Client: The target is arsenate reductase from Pedobacter miscanthi: MFQTLNSIIEIKKNMKVFGMTTCVRTQKALEWFRHHEVAFVFHDIRKWGLSEHQIRDWDCKVGYRQFLNTHIQTWKNLYPKERAMTEHKEFALSLMHQKLALIKRPVIESNEVLMFGFDEQRYTAQFLKEESHNLNPSI

The starting binder is a nanobody, numbered sequentially along its chain: QVQLQESGGGLVQPGGSLRLSCAASGSVSSIINTGWYRQPPGKQREWVATINWKGETIYADSVKGRFAISRDNAKNTVYLQMNDLKPEDTAVYYCNAEGIYSDSWGQGTQVTVSS

Co-folded model of the target and the binder:
């Protein structure tokens, strides 16, 4: 138990990728980071879980609507009343803790970055800016 | 798919040392993290140390300064050097490989620290 807390502290000093190895977008992000040699620590949320505190921390930083995924079958399978209740923050946060699939994946977190989902253009702008400038010397 | 084989466990006195090995085979190029975990008698499995694909290392506080994880890429083998062993280090030690597409575990190797 005490080892898990200290591991979380150590992981937060580096860029973390939260996701699932069965998630295609997580796979694409991990492939992209490896190909471009961007350092990361992977947190498999099925293996290690995800605390309510972590989800609330993300909500405090960007607002839960930024990472609630309403385009997947898990959300579409909710009863209409449940979907309507996700307009209430506490219900939405609790629901995402119970059903981790409702969180947009992967989550990319570091001291300066918090992004949700795979977006190659955003990754290039965020992680490879200096390399992009070097690719157009002839213009 | 990745297969893992641990070795190097055994019986050692307090203050002693052991080196564990985890040899990987199969689709080893997909591995992003290799780690050591341990399960003490009657307790839940706990994380010990990780080495990532770039060679960066991270340790649980309880083993920091005593244990060192390393990798030999030519042999596809990850090592755990365990120094200054204590009775509370007694556990089954498991190797784990987290890949882009799957997660693999070895069968475990017993480490017993006893006077």
């Amino acid at each position: 138990m005490f080892q898990t807390l200290n591991s979380i502290i150590e992981i937060k000093k580096n860029m973390k990728v939260f996701g699932m190895t069965t998630c295609v977008r997580t796979q694409k992000a991990l492939e992209w980071f490896r190909h471009h040699e961007v350092a990361f620590v992977f947190h498999d949320i099925r293996k290690w879980g995800l605390s309510e505190h972590q989800i609330r921390d993300w909500d405090c930083k960007v607002g839960y609507r930024q990472f609630l995924n309403t385009h997947i079958q898990t959300w579409k399978n909710l009863y209409p009343k449940e979907r309507a209740m996700t307009e209430h923050k506490e219900f939405a946060l609790s629901l995402m803790h119970q059903k981790l699939a409702l969180i947009k994946r992967p989550v990319i977190e570091s001291n300066e970055v918090l992004m949700f989902g795979f977006d190659e253009q955003r990754y290039t702008a965020q992680f490879l800016k200096e390399e992009s400038h070097n690719l157009n010397p002839s213009i | 798919q990745v297969q893992l084989q641990e070795s190097g466990g055994g019986l050692v006195q307090p203050g002693g040392s052991l080196r564990l090995s985890c040899a990987a085979s199969g689709s080893v190029s997909s591995i992003i993290n290799t780690g050591w975990y341990r399960q003490p008698p009657g307790k839940q499995r706990e994380w010990v140390a990780t080495i990532n694909w770039k060679g960066e290392t991270i340790y649980a506080d309880s083993v920091k300064g005593r244990f060192a994880i390393s990798r030999d890429n030519a042999k596809n083998t990850v090592y755990l050097q365990m120094n200054d062993l204590k009775p509370e280090d007694t556990a089954v030690y498991y190797c784990n490989a987290e890949g882009i597409y799957s997660d693999s575990w070895g069968q475990g190797t017993q480490v017993t620290v006893s006077s």

Where do they meet?

Consultant: The site spans a target helix carrying Gln27, Leu30, Glu31 and Arg34, the stretch from Glu37 to Asp44, and Lys47 and Trp48. All structures and binding effects here are computed predictions, not measurements.

Client: The first design is W53F in CDR2, where the tryptophan rests against the target's Arg34, Glu37 and Phe40. What happens?

Consultant: Predicted binding is reduced, and no reliable pose emerges. The smaller ring may be unable to span those three residues.

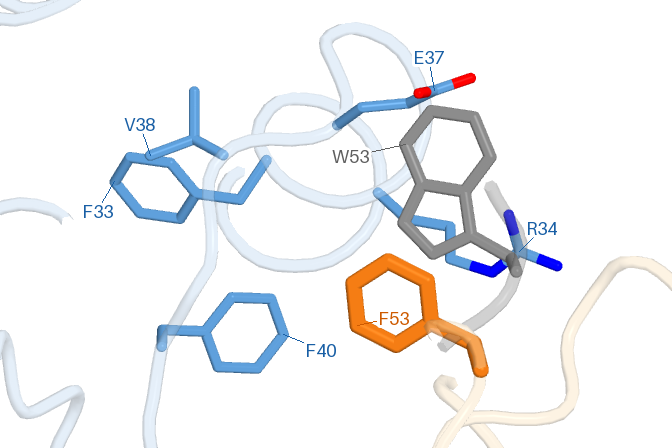
W53F near the target's Arg34, Glu37 and Phe40, with the old side chain gray, the new one orange and target residues blue. Each close-up shows one of several predicted models, with close polar atoms joined by dashes; the text follows the consensus of the predictions, so the two can differ.

Client: And I100F? This CDR3 isoleucine packs against the target's Gln27, Leu30 and Glu31.

Consultant: It reduces predicted binding and leaves the pose uncertain. A rigid ring probably fits this helix surface less well than a compact, branched chain.

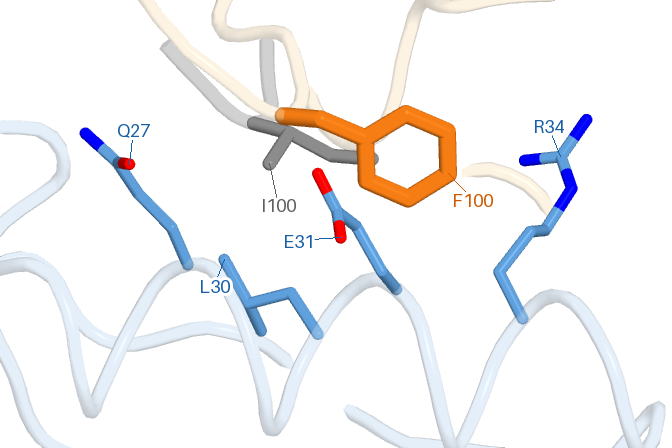
I100F beside the target's Gln27, Leu30 and Glu31.

Client: What about S102G, at a CDR3 serine that only grazes the target's Thr21?

Consultant: Predicted binding improves, making this the current lead. Glycine also just grazes Thr21, so contacts don't explain the gain; added backbone freedom might.

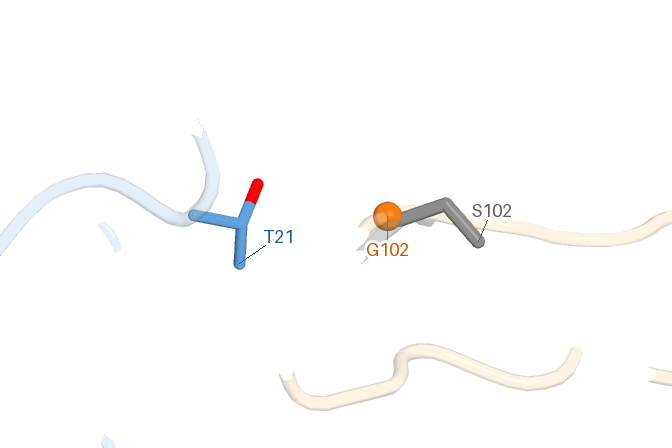
S102G near the target's Thr21.

Client: Next come S30F, I31P and G102V. In CDR1, Ser30 brushes the target's Arg34 and Ile31 hydrogen-bonds to it through the backbone. Gly102 lies by the target's Thr21.

Consultant: Predicted binding falls sharply, with no dependable pose. Proline could distort the backbone that holds Arg34, though any of the three may be responsible.

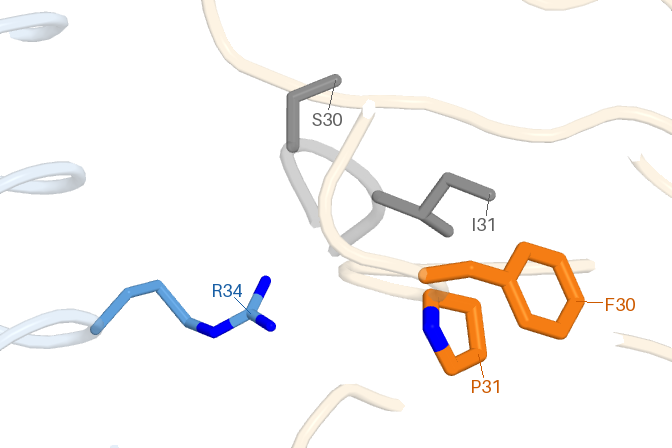
I31P and S30F near the target's Arg34, overlaid on the earlier pose.

Client: How about N52S, E98D and G99L? Asn52 in CDR2 has no steady contact. In CDR3, Glu98 forms a salt bridge with the target's Lys47, and Gly99 skims its Thr21.

Consultant: Predicted binding is greatly improved, and all three join Gly102 in the current lead. Ser52 packs against the target's Val41. Asp98 keeps the bridge and meets the target's Phe42, despite the like charge of Asp44 nearby, while Leu99 still only skims Thr21. The binder's Asn33 gains a hydrogen bond to the Phe42 backbone, and its Tyr37 now packs on Lys47 and hydrogen-bonds to Trp48. Shorter side chains at 52 and 98 may allow closer seating, but no single mutation can be credited.

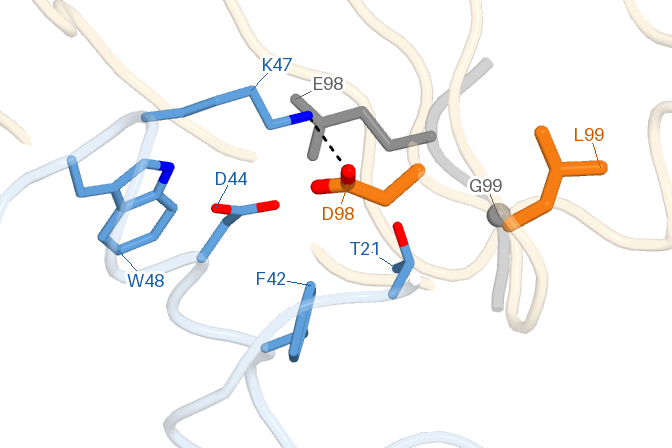
E98D and G99L with the target's Thr21, Phe42, Asp44 and Lys47.

Client: Then S52M, L99T and Y101N? Ser52 touches the target's Val41 and Leu99 grazes its Thr21. Tyr101 lies against its Gln27 and Glu31, hydrogen-bonding to the latter.

Consultant: There is a large reduction in predicted binding, and no convincing pose. Methionine may crowd Val41, or asparagine may be too short to replace the tyrosine.

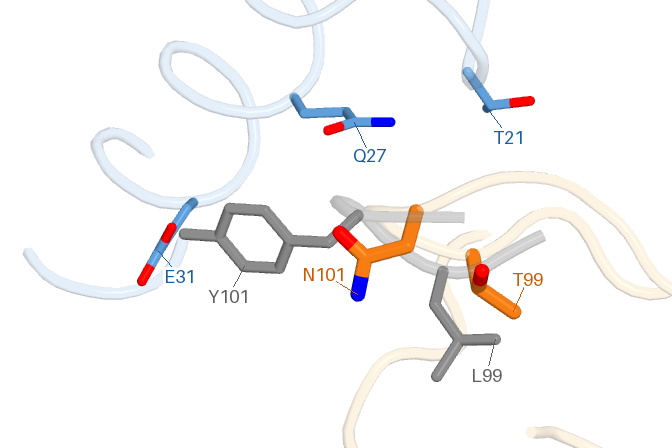
Y101N and L99T near the target's Thr21, Gln27 and Glu31.

Client: What do S30T, I32V and D103E do? Ser30 brushes the target's Arg34, Ile32 nestles among its Leu30, Arg34, Phe40 and Phe42, and Asp103 pairs with its Lys47.

Consultant: Predicted binding is essentially unchanged, so the current lead stays. Thr30 still brushes Arg34, Val32 retains only the two phenylalanines, and Glu103 keeps the salt bridge. The binder's Tyr37 loses Lys47 and Trp48, and its Thr50 loses Trp48. Conserving each side chain's character may be enough here.

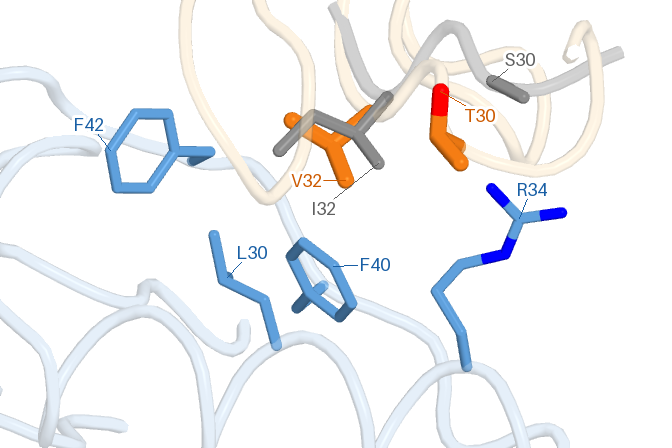
I32V and S30T with the target's Leu30, Arg34, Phe40 and Phe42.

Client: And N33F, L99I and I100V? Asn33 packs against the target's Phe42 and bonds to its backbone, Leu99 skims its Thr21, and Ile100 sits on its helix.

Consultant: Together they greatly reduce predicted binding, and the binder cannot be placed with confidence. Phenylalanine cannot make asparagine's side-chain hydrogen bond, and valine offers the helix less surface; either could matter.

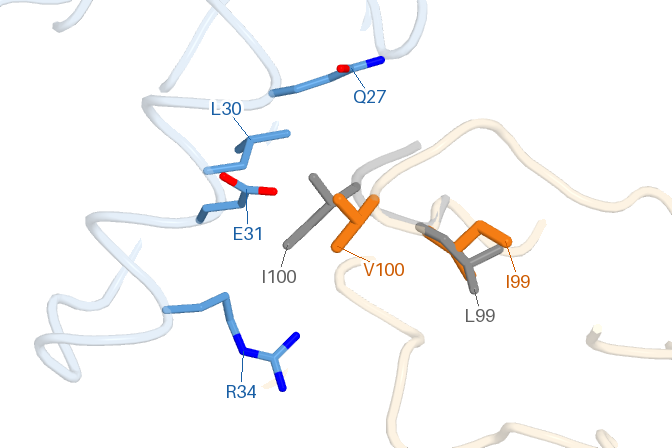
I100V and L99I near the target's Gln27, Leu30 and Glu31, superimposed on the earlier pose.

Client: What of D98N, L99F and Y101M? On the target, Asp98 contacts Phe42 and Lys47, Leu99 grazes Thr21, and Tyr101 holds Gln27 and Glu31.

Consultant: Predicted binding drops steeply. Asn98 keeps Phe42 but trades the salt bridge for a hydrogen bond, Phe99 only grazes Thr21, and Met101 loses Glu31. Those polar losses probably outweigh any relief from removing a charge near the target's Asp44.

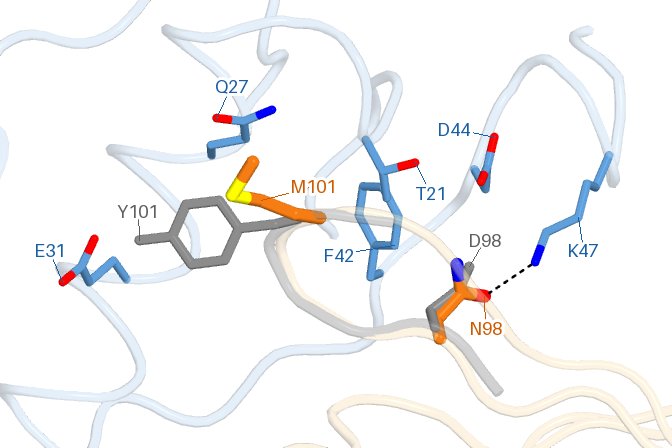
D98N and Y101M with the target's Gln27, Glu31, Asp44 and Lys47.

Client: Now S29F, N96D and I100T. Ser29's backbone bonds to the target's Arg34, Asn96 hydrogen-bonds to its Lys47, and Ile100 covers its Leu30 and neighbors.

Consultant: Predicted binding is much reduced, without a trustworthy pose. Threonine may be too polar against Leu30, or a third aspartate near Lys47 may repel the other two.

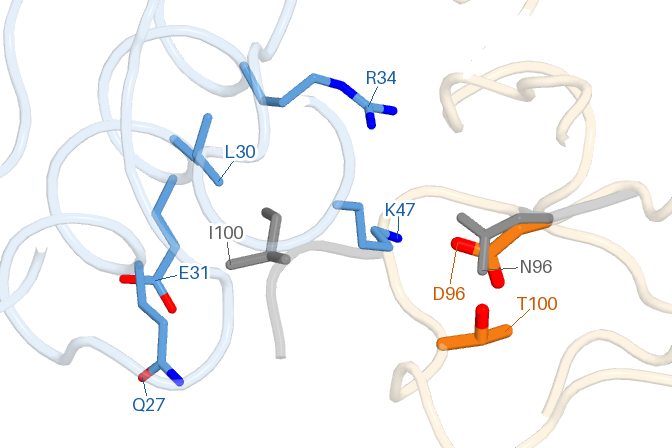
I100T and N96D near the target's Leu30 and Lys47, laid over the earlier pose.

Client: How do E56H, I58P and L99S fare? In CDR2, Glu56 and Ile58 both touch the target's Val41, and Ile58 also reaches its Trp48. Leu99 lies by its Thr21.

Consultant: They lower predicted binding a great deal. The pose shifts: His56 meets the target's Ile11, Pro58 has no steady partner, and Ser99 stays by Thr21. The binder's Ile32 loses Arg34, and its Tyr37 loses Lys47 and Trp48. Proline may disturb the strand supporting this side of the interface.

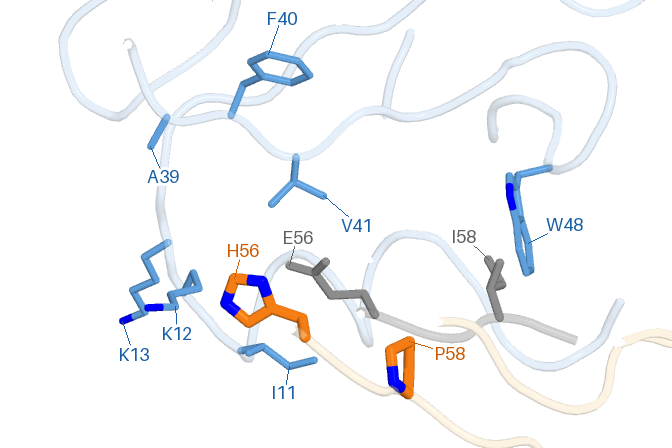
E56H and I58P with the target's Ile11, Val41 and Trp48.

Client: And I32M alone, where isoleucine touches the target's Leu30, Arg34, Phe40 and Phe42?

Consultant: Predicted binding is reduced. Methionine keeps Arg34 and Phe40 but loses Leu30 and Phe42. Since valine kept Phe42 in a design that held level, a branched chain reaching both rings seems preferable.

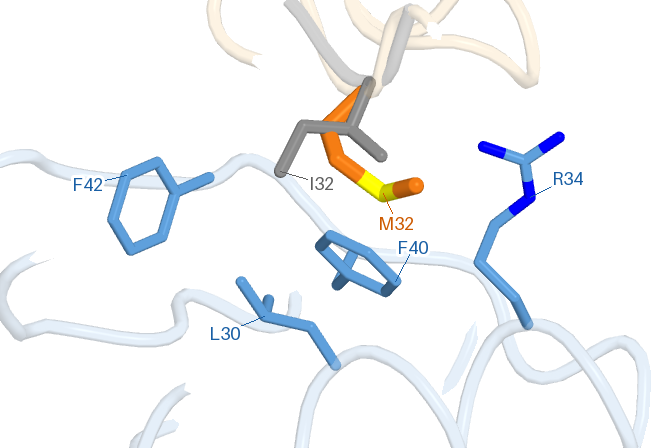
I32M among the target's Leu30, Arg34, Phe40 and Phe42.

Client: What about K54L, L99I and D103E? Lys54 pairs with the target's Glu37 and rests on its Ala39, Leu99 skims its Thr21, and Asp103 bridges to its Lys47.

Consultant: This design also reduces predicted binding. Leu54 packs against Ala39 and Phe40 but gives up the salt bridge, while the other two keep their contacts. The binder's Gly102 gains a backbone hydrogen bond to Thr21, but its Tyr37 and Ser52 lose their hold on Lys47, Trp48 and Val41. The missing charge is a plausible cause, as Glu103 was tolerated earlier.

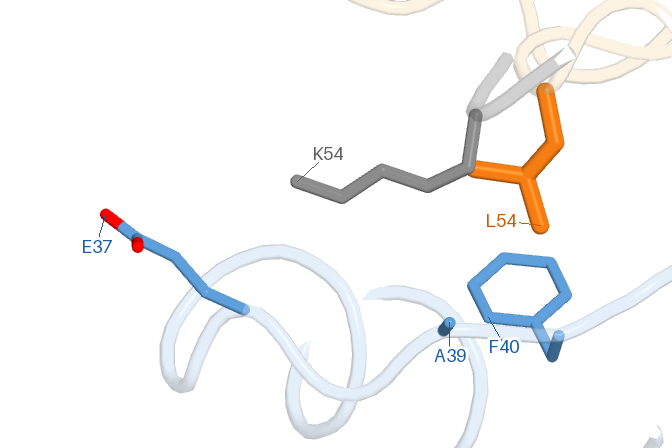
K54L beside the target's Glu37, Ala39 and Phe40.

Client: Then E56F, I100K and D103Y? Glu56 touches the target's Val41, Ile100 its helix, and Asp103 pairs with its Lys47.

Consultant: Predicted binding is far weaker, and no clear pose forms. Likely costs are a charge placed against the hydrophobic Leu30 and the loss of an acidic partner for Lys47.

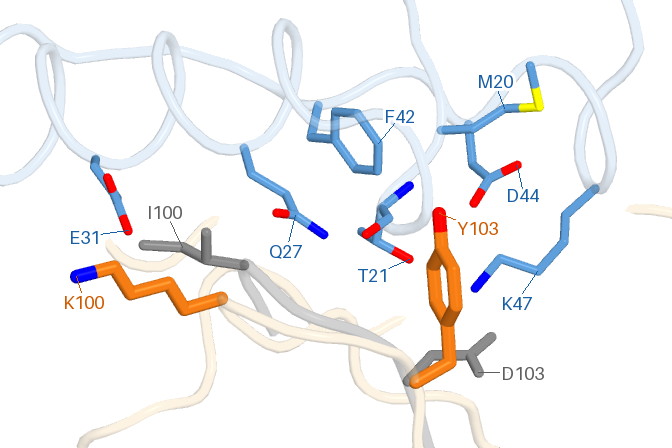
I100K and D103Y near the target's Gln27, Glu31 and Lys47, overlaid on the earlier pose.

Client: And D98E, L99G and G102S, restoring the starting residues? Asp98 contacts the target's Phe42 and Lys47, and the other two graze its Thr21.

Consultant: The reduction in predicted binding is large. Glu98 bridges to Lys47 but leaves Phe42; Gly99 still grazes Thr21, while Ser102 makes no steady contact. The binder's Tyr37 and Thr50 lose their links to Trp48, and its Ser52 leaves Val41. Ser52 alone apparently cannot sustain the earlier gain.

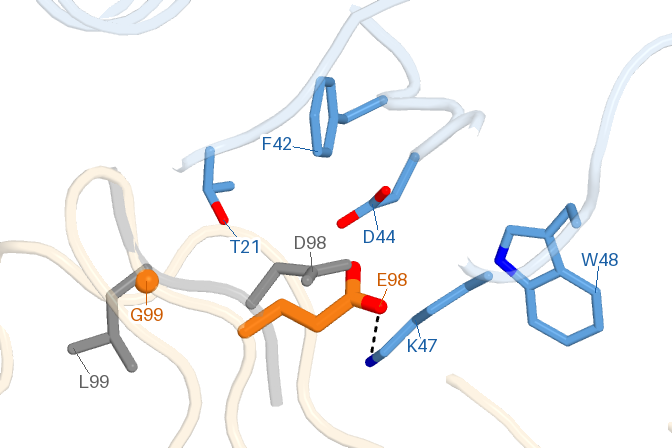
D98E and L99G with the target's Thr21, Phe42 and Lys47.

Client: Which design is best overall?

Consultant: The one carrying N52S, E98D, G99L and S102G: QVQLQESGGGLVQPGGSLRLSCAASGSVSSIINTGWYRQPPGKQREWVATISWKGETIYADSVKGRFAISRDNAKNTVYLQMNDLKPEDTAVYYCNADLIYGDSWGQGTQVTVSS

Its predicted binding is greatly improved over the start, with moderate confidence in the modelled interface.

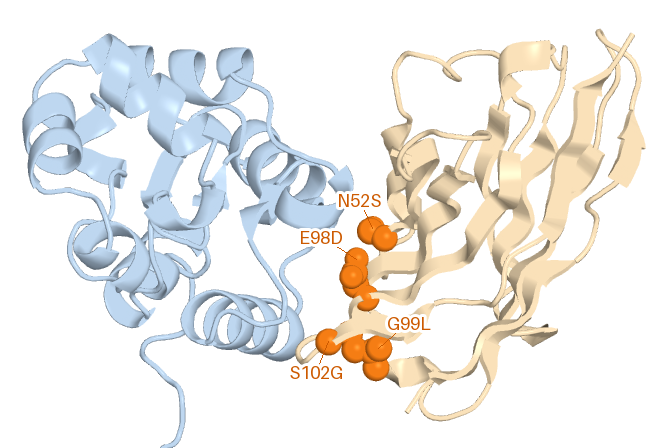
The final complex, target pale blue and binder pale orange, with changed side chains as orange spheres.

Client: So what does this target want from a binder?

Consultant: The predictions favor tryptophan at binder position 53 against the target's Arg34 and Phe40, a branched hydrophobic residue at 32 reaching Phe40 and Phe42, and isoleucine at 100 against the helix. They disfavor phenylalanine at 53 or 100 and methionine at 32. Glycine is preferred over serine at 102.

With less certainty, because the mutations came in groups, they favor Asp98 and an acid at 103 for the target's Lys47, Lys54 for its Glu37, Tyr101 for its Glu31, Asn33 for its Phe42 backbone, and Ser52 and Ile58 at its Val41. Leu99 belongs to the favored combination, though its contacts don't show why. On the same evidence, avoid removing those salt bridges, making position 100 polar, or putting proline at 31 or 58.